Designing a minibinder against a Hafniaceae molybdenum-binding periplasmic protein

The chemical problem at this site was a mixed surface of helices and loops, with acidic and other polar groups lying close to nonpolar ones. Covering such a surface strips water from the polar groups, so a binder has to offer them new partners while also fitting the greasy parts.

The target was a molybdenum-binding periplasmic protein from Hafniaceae, possibly a single domain of it: MLAAGSLRKALTPILSQFSQQHNVSINAQFGPAGLLREQIENGAEWDLFASANQEHPQTLLDHGLAHRVMPFLRNKLCLTTQRARLAPTTNWLDLLTDPNIIVGTSTPGCDPSGDYTWQLFDRVEQHHAGAGEYLKLNAKQLVGGKDSLQVPATEIASAWLIRQGLADVFVGYAHYAQWLQHDADIAAIAIPDADNIFATYALALHSDVAQPLAEYLLSNDVQQQFVSAGFSLR

The starting design was a helical minibinder of 77 residues: SRSERRSERRFAERILRAILRRLRRFNERHRRSSRSGNGNGRASRRELRQIIKLLAVYLRLLRRLREEARSERRSSQ

Folding the sequences together gives this model.
């Protein structure tokens, strides 16, 4: 199985449950969904691909590499920052556009998180002339690219980058807010739904071998486990 | 509207401050590189390109603010 990095924390125990119930071994690789799609197109062996967008699964379907594509989860964006930086009056966009703030993002093209972030900046530009353009120029693409620094697999990238002093604010997936809610030093800031970008996650199936796992991921019990992990249903 | 223009002016000021901060760092880096004789030309050119792009954003925003002020004067007549 190849899967978007944002799925790692939720998907790891779910795959373990499936392996035990079905007496199978699952080899899972996590990374930026755009880079994983490139690996598949370059001949990597795969059975199931879980992408943070519909575009990459659809590309595999269009190229004849996948025989089925199924939406299975939703997410959206939030900001992550140092808790000490927050005040009751803190506005998400004022924080994001503060010239003294290092803004970190993923990498557009390689990682859907980066693509959604650039869509957020386009939406900001529509309502606040110059702000979206500024964000595109000011933001640092710290992760998700071919040559990006590597975040330890046990860490949430946003929190780790902030603790390392590499970013003051990180634009990332909102589901991580649930995993960070008790962190003493790191806090998530919601982006209002009217301004936000919603992500639809999709599965691509290479062969019938993947069908039982795909059905398991779409089952009511597993979908509820994803909700408990901070995702939204399809 | 007056509220939208006020918000845009505040944001234009933030962009100008970012440009000035980057220019100060660029100037300091250039002086150090010149004294040491080491090649930091790629980093300097990349930083200069970023400053130019920010300046372009700033100028577009000032142009918009000027046009909004002209339009508002016409509407109030």
């Amino acid at each position: 199985m190849l899967a978007a990095g944002s799925l790692r924390k939720a998907l790891t125990p779910i795959l373990s449950q499936f392996s035990q119930q079905h007496n199978v071994s699952i080899n899972a690789q996590f990374g930026p969904a755009g880079l994983l799609r490139e690996q598949i197109e370059n001949g990597a062996e795969w059975d199931l691909f879980a992408s943070a967008n519909q575009e990459h699964p659809q590309t595999l379907l269009d190229h004849g590499l996948a025989h089925r594509v199924m939406p299975f989860l939703r997410n959206k964006l939030c900001l992550t920052t140092q808790r000490a930086r927050l005040a009751p009056t803190t506005n998400w966009l004022d924080l994001l556009t503060d010239p003294n703030i290092i803004v970190g993002t993923s990498t557009p093209g390689c990682d859907p998180s980066g693509d959604y972030t650039w869509q957020l900046f386009d939406r900001v530009e529509q309502h606040h002339a110059g702000a979206g353009e500024y964000l595109k120029l000011n933001a640092k693409q710290l992760v998700g690219g071919k040559d990006s620094l590597q975040v330890p697999a046990t860490e949430i990238a946003s929190a780790w980058l902030i603790r390392q002093g590499l970013a003051d604010v990180f634009v990332g997936y909102a589901h991580y807010a649930q995993w960070l809610q008790h962190d003493a030093d790191i806090a998530a800031i919601a982006i209002p739904d009217a301004d936000n970008i919603f992500a639809t996650y999709a599965l691509a199936l290479h062969s019938d071998v993947a069908q039982p796992l795909a059905e398991y991921l779409l089952s009511n019990d597993v979908q509820q486990q994803f909700v408990s992990a901070g995702f939204s249903l399809r | 509207s007056r509220s939208e223009r006020r918000s845009e002016r505040r944001f234009a000021e933030r962009i100008l401050r970012a440009i000035l901060r980057r220019l100060r760092r660029f100037n300091e880096r250039h002086r150090r590189s010149s004294r040491s004789g080491n090649g930091n030309g790629r980093a300097s050119r990349r930083e200069l390109r970023q400053i130019i792009k920010l300046l372009a954003v700033y100028l577009r925003l000032l142009r918009r603010l000027r046009e909004e002020a002209r339009s508002e004067r016409r509407s109030s007549q």

All structures here were computed, and every statement about binding came from a prediction of the interface rather than a measurement. Each candidate carried one substitution and was compared with the parent, the best design up to that point. The starting design had no reliably modelled position on the target.

L61V, in the binder's second helix, left predicted binding unchanged. Valine kept the position nonpolar while shortening the side chain. Neither version docked convincingly, so there were no contacts to compare, and the starting design remained the parent.

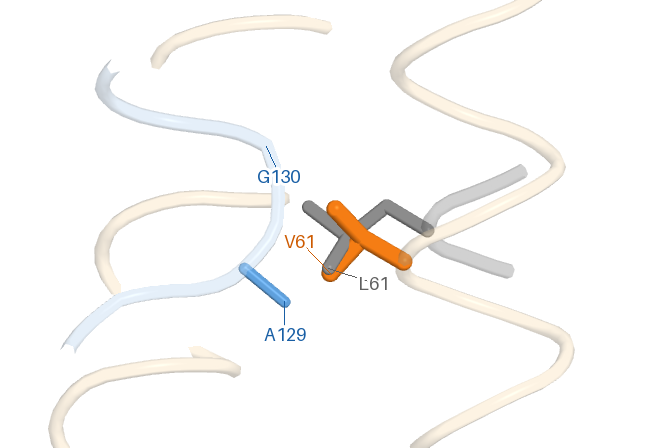
L61V near target A129 and G130, with the old side chain gray, the new one orange and target residues blue. In every panel, a dashed line is a polar contact in that particular model; the text goes by what most predictions agree on, which may be fewer bonds.

R21W, in the first helix, reduced predicted binding. A flexible, positive side chain became a bulky aromatic one, but the placement stayed uncertain and the loss could not be traced to a contact.

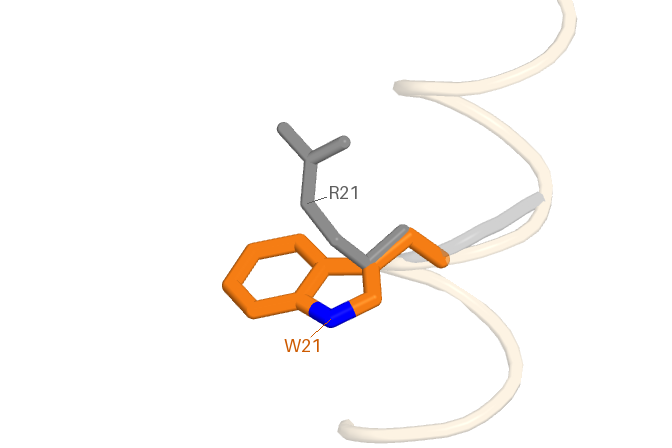
R21W with the old binder overlaid on the new pose, and no target residue near enough to draw.

F11P was expected to hurt binding. Proline lacks the backbone NH that a helix needs, so it may have disturbed the first helix as well as removing an aromatic ring. No dependable complex emerged to confirm that.

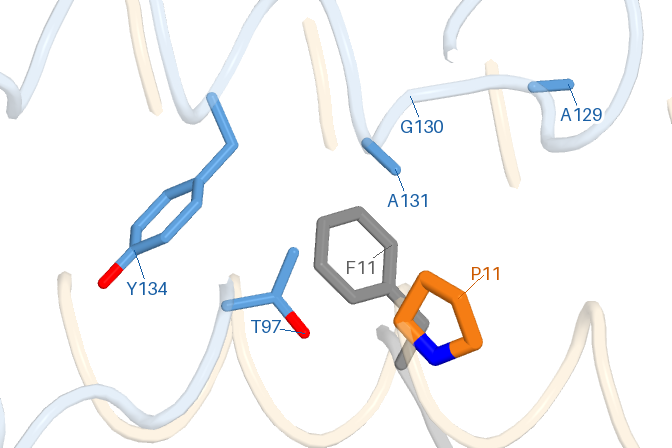
F11P with target T97, A129, G130, A131 and Y134.

With L54Y, predicted binding fell. The substitution put a larger, partly polar ring in place of a leucine in the second helix, and the binder still found no settled position that could explain the result.

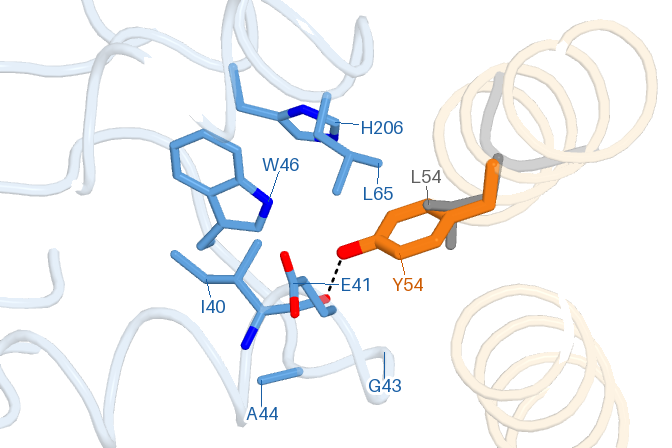
L54Y with the old binder overlaid on the new pose, near target residues including I40, E41 and W46.

I15T also lowered predicted binding. Threonine offers less nonpolar surface than isoleucine, which might have mattered on the first helix, although neither model was firm enough to say.

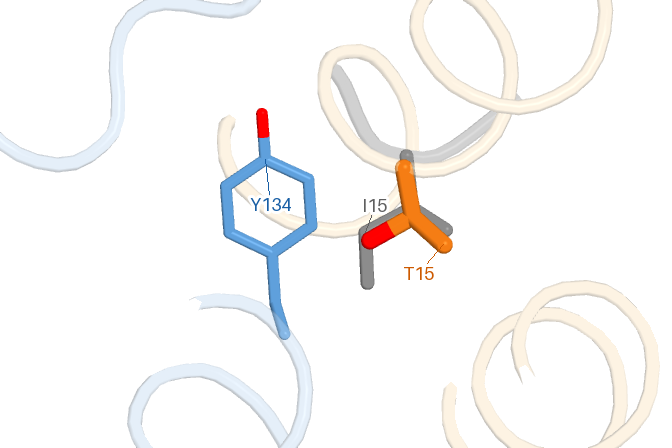
I15T beside target Y134.

For K53Y, the prediction was reduced binding. The second helix gave up a positive charge and gained an aromatic ring, again without a trustworthy interface to interpret.

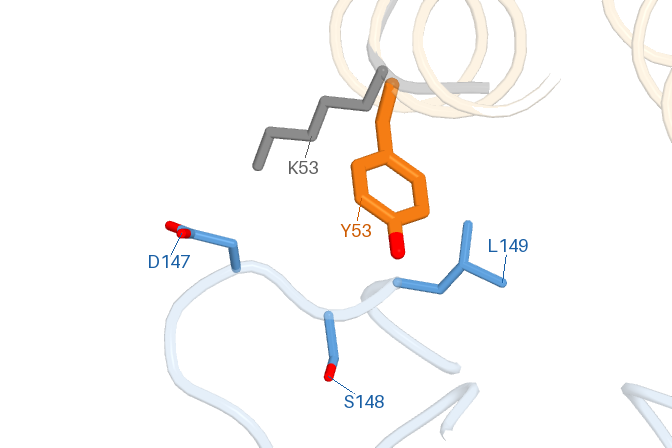
K53Y with the old binder overlaid on the new pose, near target D147, S148 and L149.

R14F was predicted to hurt as well. Phenylalanine removed both the charge and the hydrogen bond donors from this first-helix side chain. Docking remained unresolved, and the starting design was still the parent.

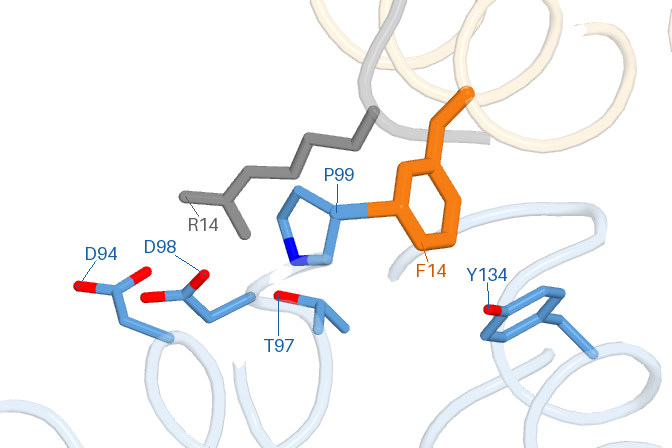
R14F with target D94, T97, D98, P99 and Y134.

F11Y improved predicted binding. Where the phenylalanine version had no clear placement, binder Y11 lay against target T97, P99, H128 and A131 and formed a hydrogen bond to the T97 backbone. Tyrosine adds only a hydroxyl, so a reasonable inference was that it kept the ring's packing surface while supplying a polar anchor. This candidate became the parent.

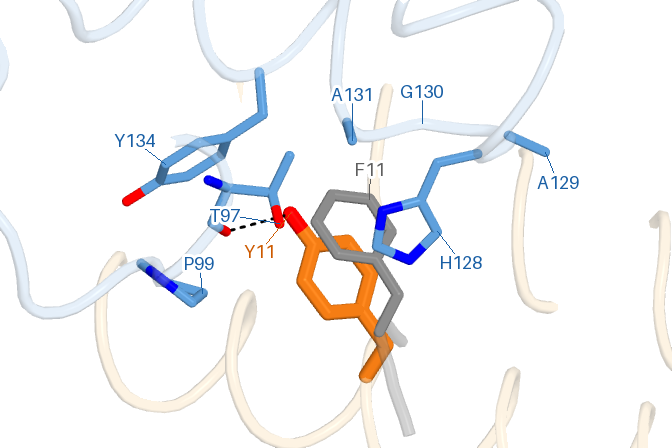
F11Y among target residues including T97, P99, H128 and A131.

R10Y brought a large improvement in predicted binding. The arginine had made no lasting contact with the target, whereas the tyrosine hydrogen bonded to target D94, and the whole binder shifted. Binder R6 gained a salt bridge to D94, while R14 gave up its salt bridge to target D98 to rest against D94 and hydrogen bond to its backbone. Binder Y11 lost both its bond to the T97 backbone and its contact with P99.

A tyrosine hydroxyl is a good donor for a carboxylate, but the gain probably reflected the whole rearrangement around D94. Evidently the earlier Y11 hydrogen bond was dispensable in this pose. The new parent carried both tyrosines.

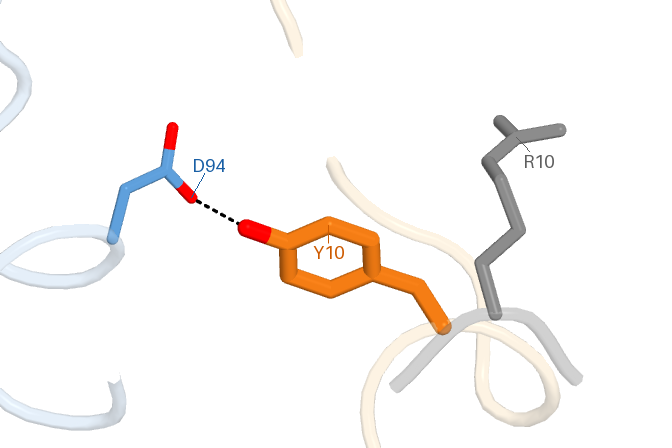
R10Y and target D94, with the old binder overlaid on the new pose.

S7D was expected to help binding. The serine, one helical turn before the tyrosines, had no consistent partner, while the aspartate touched target H128 and hydrogen bonded to it. A carboxylate reaches farther than a serine hydroxyl and can accept a bond from a histidine ring, which plausibly outweighed the loss of the salt bridge between binder R6 and target D94. S7D was carried forward into the parent.

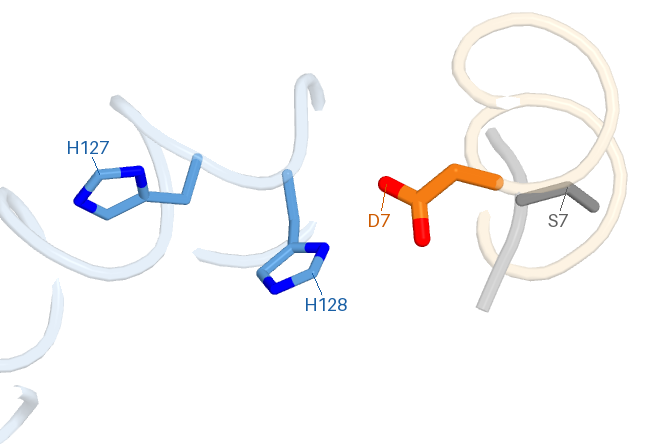
S7D beside target H127 and H128.

R64L made no real difference to predicted binding. The arginine in the second helix had leaned on target A129, and the shorter leucine only grazed it. That contact seemed to contribute little, and the parent kept R64.

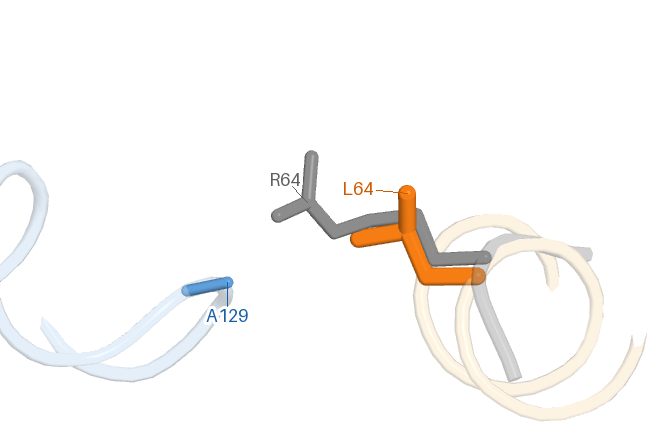
R64L beside target A129.

After R17I, predicted binding was essentially unchanged. Isoleucine packed against target P99 as arginine had, suggesting that the proline needed only some hydrocarbon surface, which arginine's long stem also provides. Binder R64 lost touch with target A129 at no evident cost. The substitution was not kept.

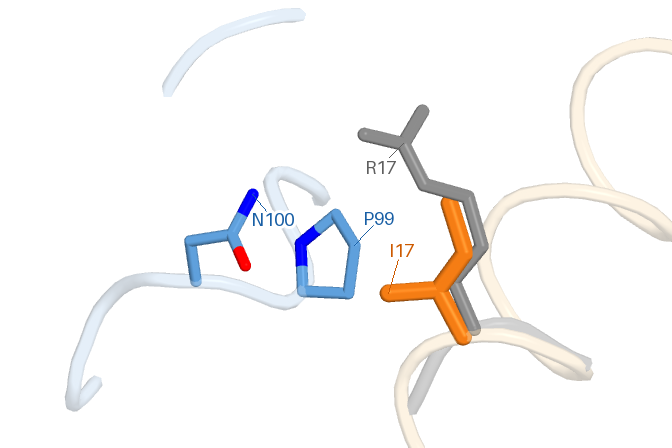
R17I with target P99 and N100.

R25N was neutral for predicted binding. Neither residue at this first-helix position engaged the target steadily. The hydrogen bond from binder R21 to target N100 disappeared, so it was probably a minor contributor. The parent stayed as it was.

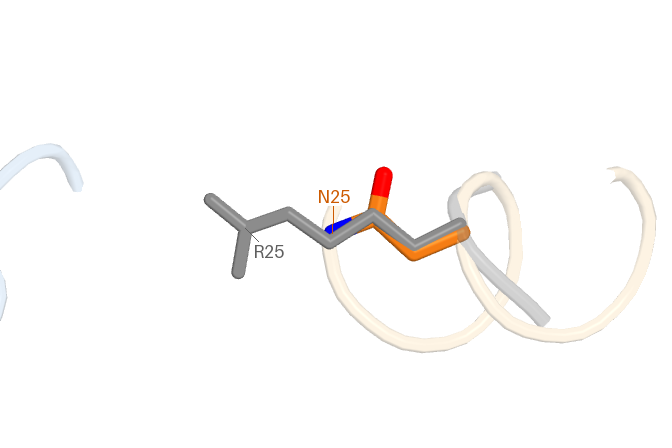
R25N, with no target residue near enough to draw.

Y11L sharply reduced predicted binding. Tyrosine had packed against target T97, H128 and A131, while leucine kept A131 and touched G130 instead of the others. The damage spread along the helix, as binder D7 lost its hold on target H128 and Y10 lost its bond to D94. A new hydrogen bond from binder R22 to the target L137 backbone did not compensate. The tyrosine apparently helped position its neighbours in a way that the shorter leucine could not.

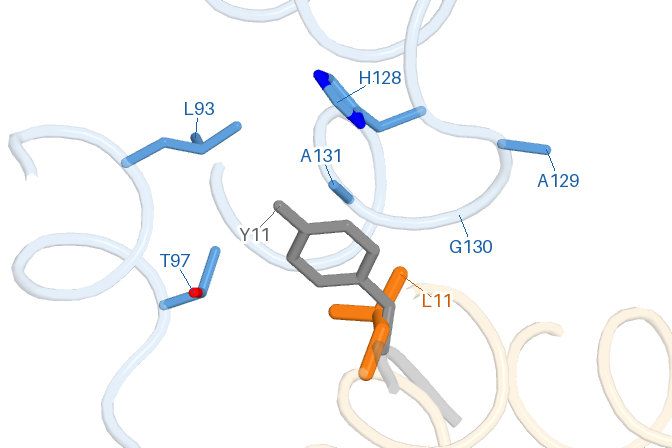
Y11L among target residues including T97, H128, G130 and A131.

R14K left predicted binding about level. Lysine preserved the hydrogen bonds to the target D94 backbone and to T97, along with the packing on T97 and P99, and lost the packing on D94. A long, positively charged donor seemed sufficient, which could also explain why phenylalanine had fared poorly, though that was in the starting design. The parent retained arginine.

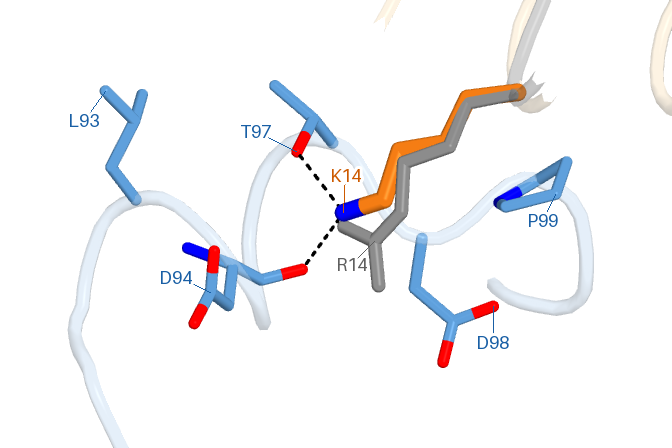
R14K with target residues including D94, T97 and P99.

Y11N caused a large drop in predicted binding. The tyrosine's packing on target T97, H128 and A131 gave way to a model with no reliable placement at all. Asparagine can hydrogen bond but is much smaller, and leucine and phenylalanine offered packing without a polar tip. Together with the loss from proline, this suggested that the position needed tyrosine's combination of ring, reach and hydroxyl.

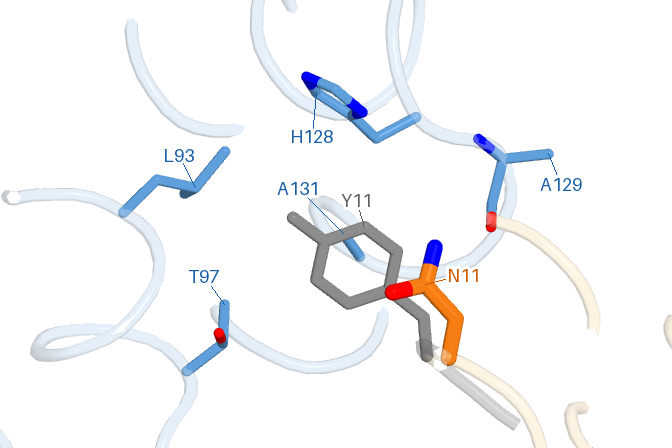
Y11N overlaid on the parent's pose, near target residues including T97, H128 and A131.

The best design overall combined F11Y, R10Y and S7D, and had a confidently modelled interface and far better predicted binding than the start: SRSERRDERYYAERILRAILRRLRRFNERHRRSSRSGNGNGRASRRELRQIIKLLAVYLRLLRRLREEARSERRSSQ

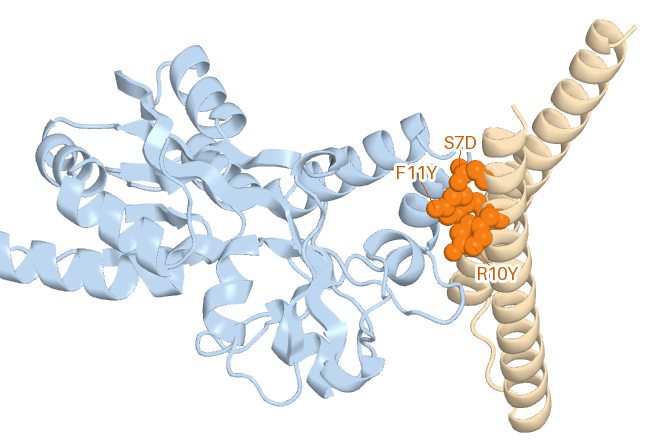
The final complex, with the target pale blue, the binder pale orange and the side chains that differ from the start as orange spheres.

The predictions favored an interface built on the binder's first helix: tyrosine at 11 against target T97, H128 and A131, tyrosine at 10 bonding to D94, and aspartate at 7 paired with H128. Position 14 suited a long cationic donor, either arginine or lysine, for T97 and the D94 backbone. Around these, binder I15, A18 and L54 covered target Y134, K53 and L54 met L137, Q50 bonded to the L137 backbone, and V57 and L61 lay along the stretch from A129 to E133, although their individual worth in this pose went untested.

Binder positions 17, 25 and 64 tolerated the replacements tried. The predictions argued most strongly against trading Y11 for a smaller residue, whether nonpolar or polar. With less certainty, since the starting design never docked reliably, they also disfavored proline at 11, threonine at 15 and the aromatic residues tried at 14, 21, 53 and 54.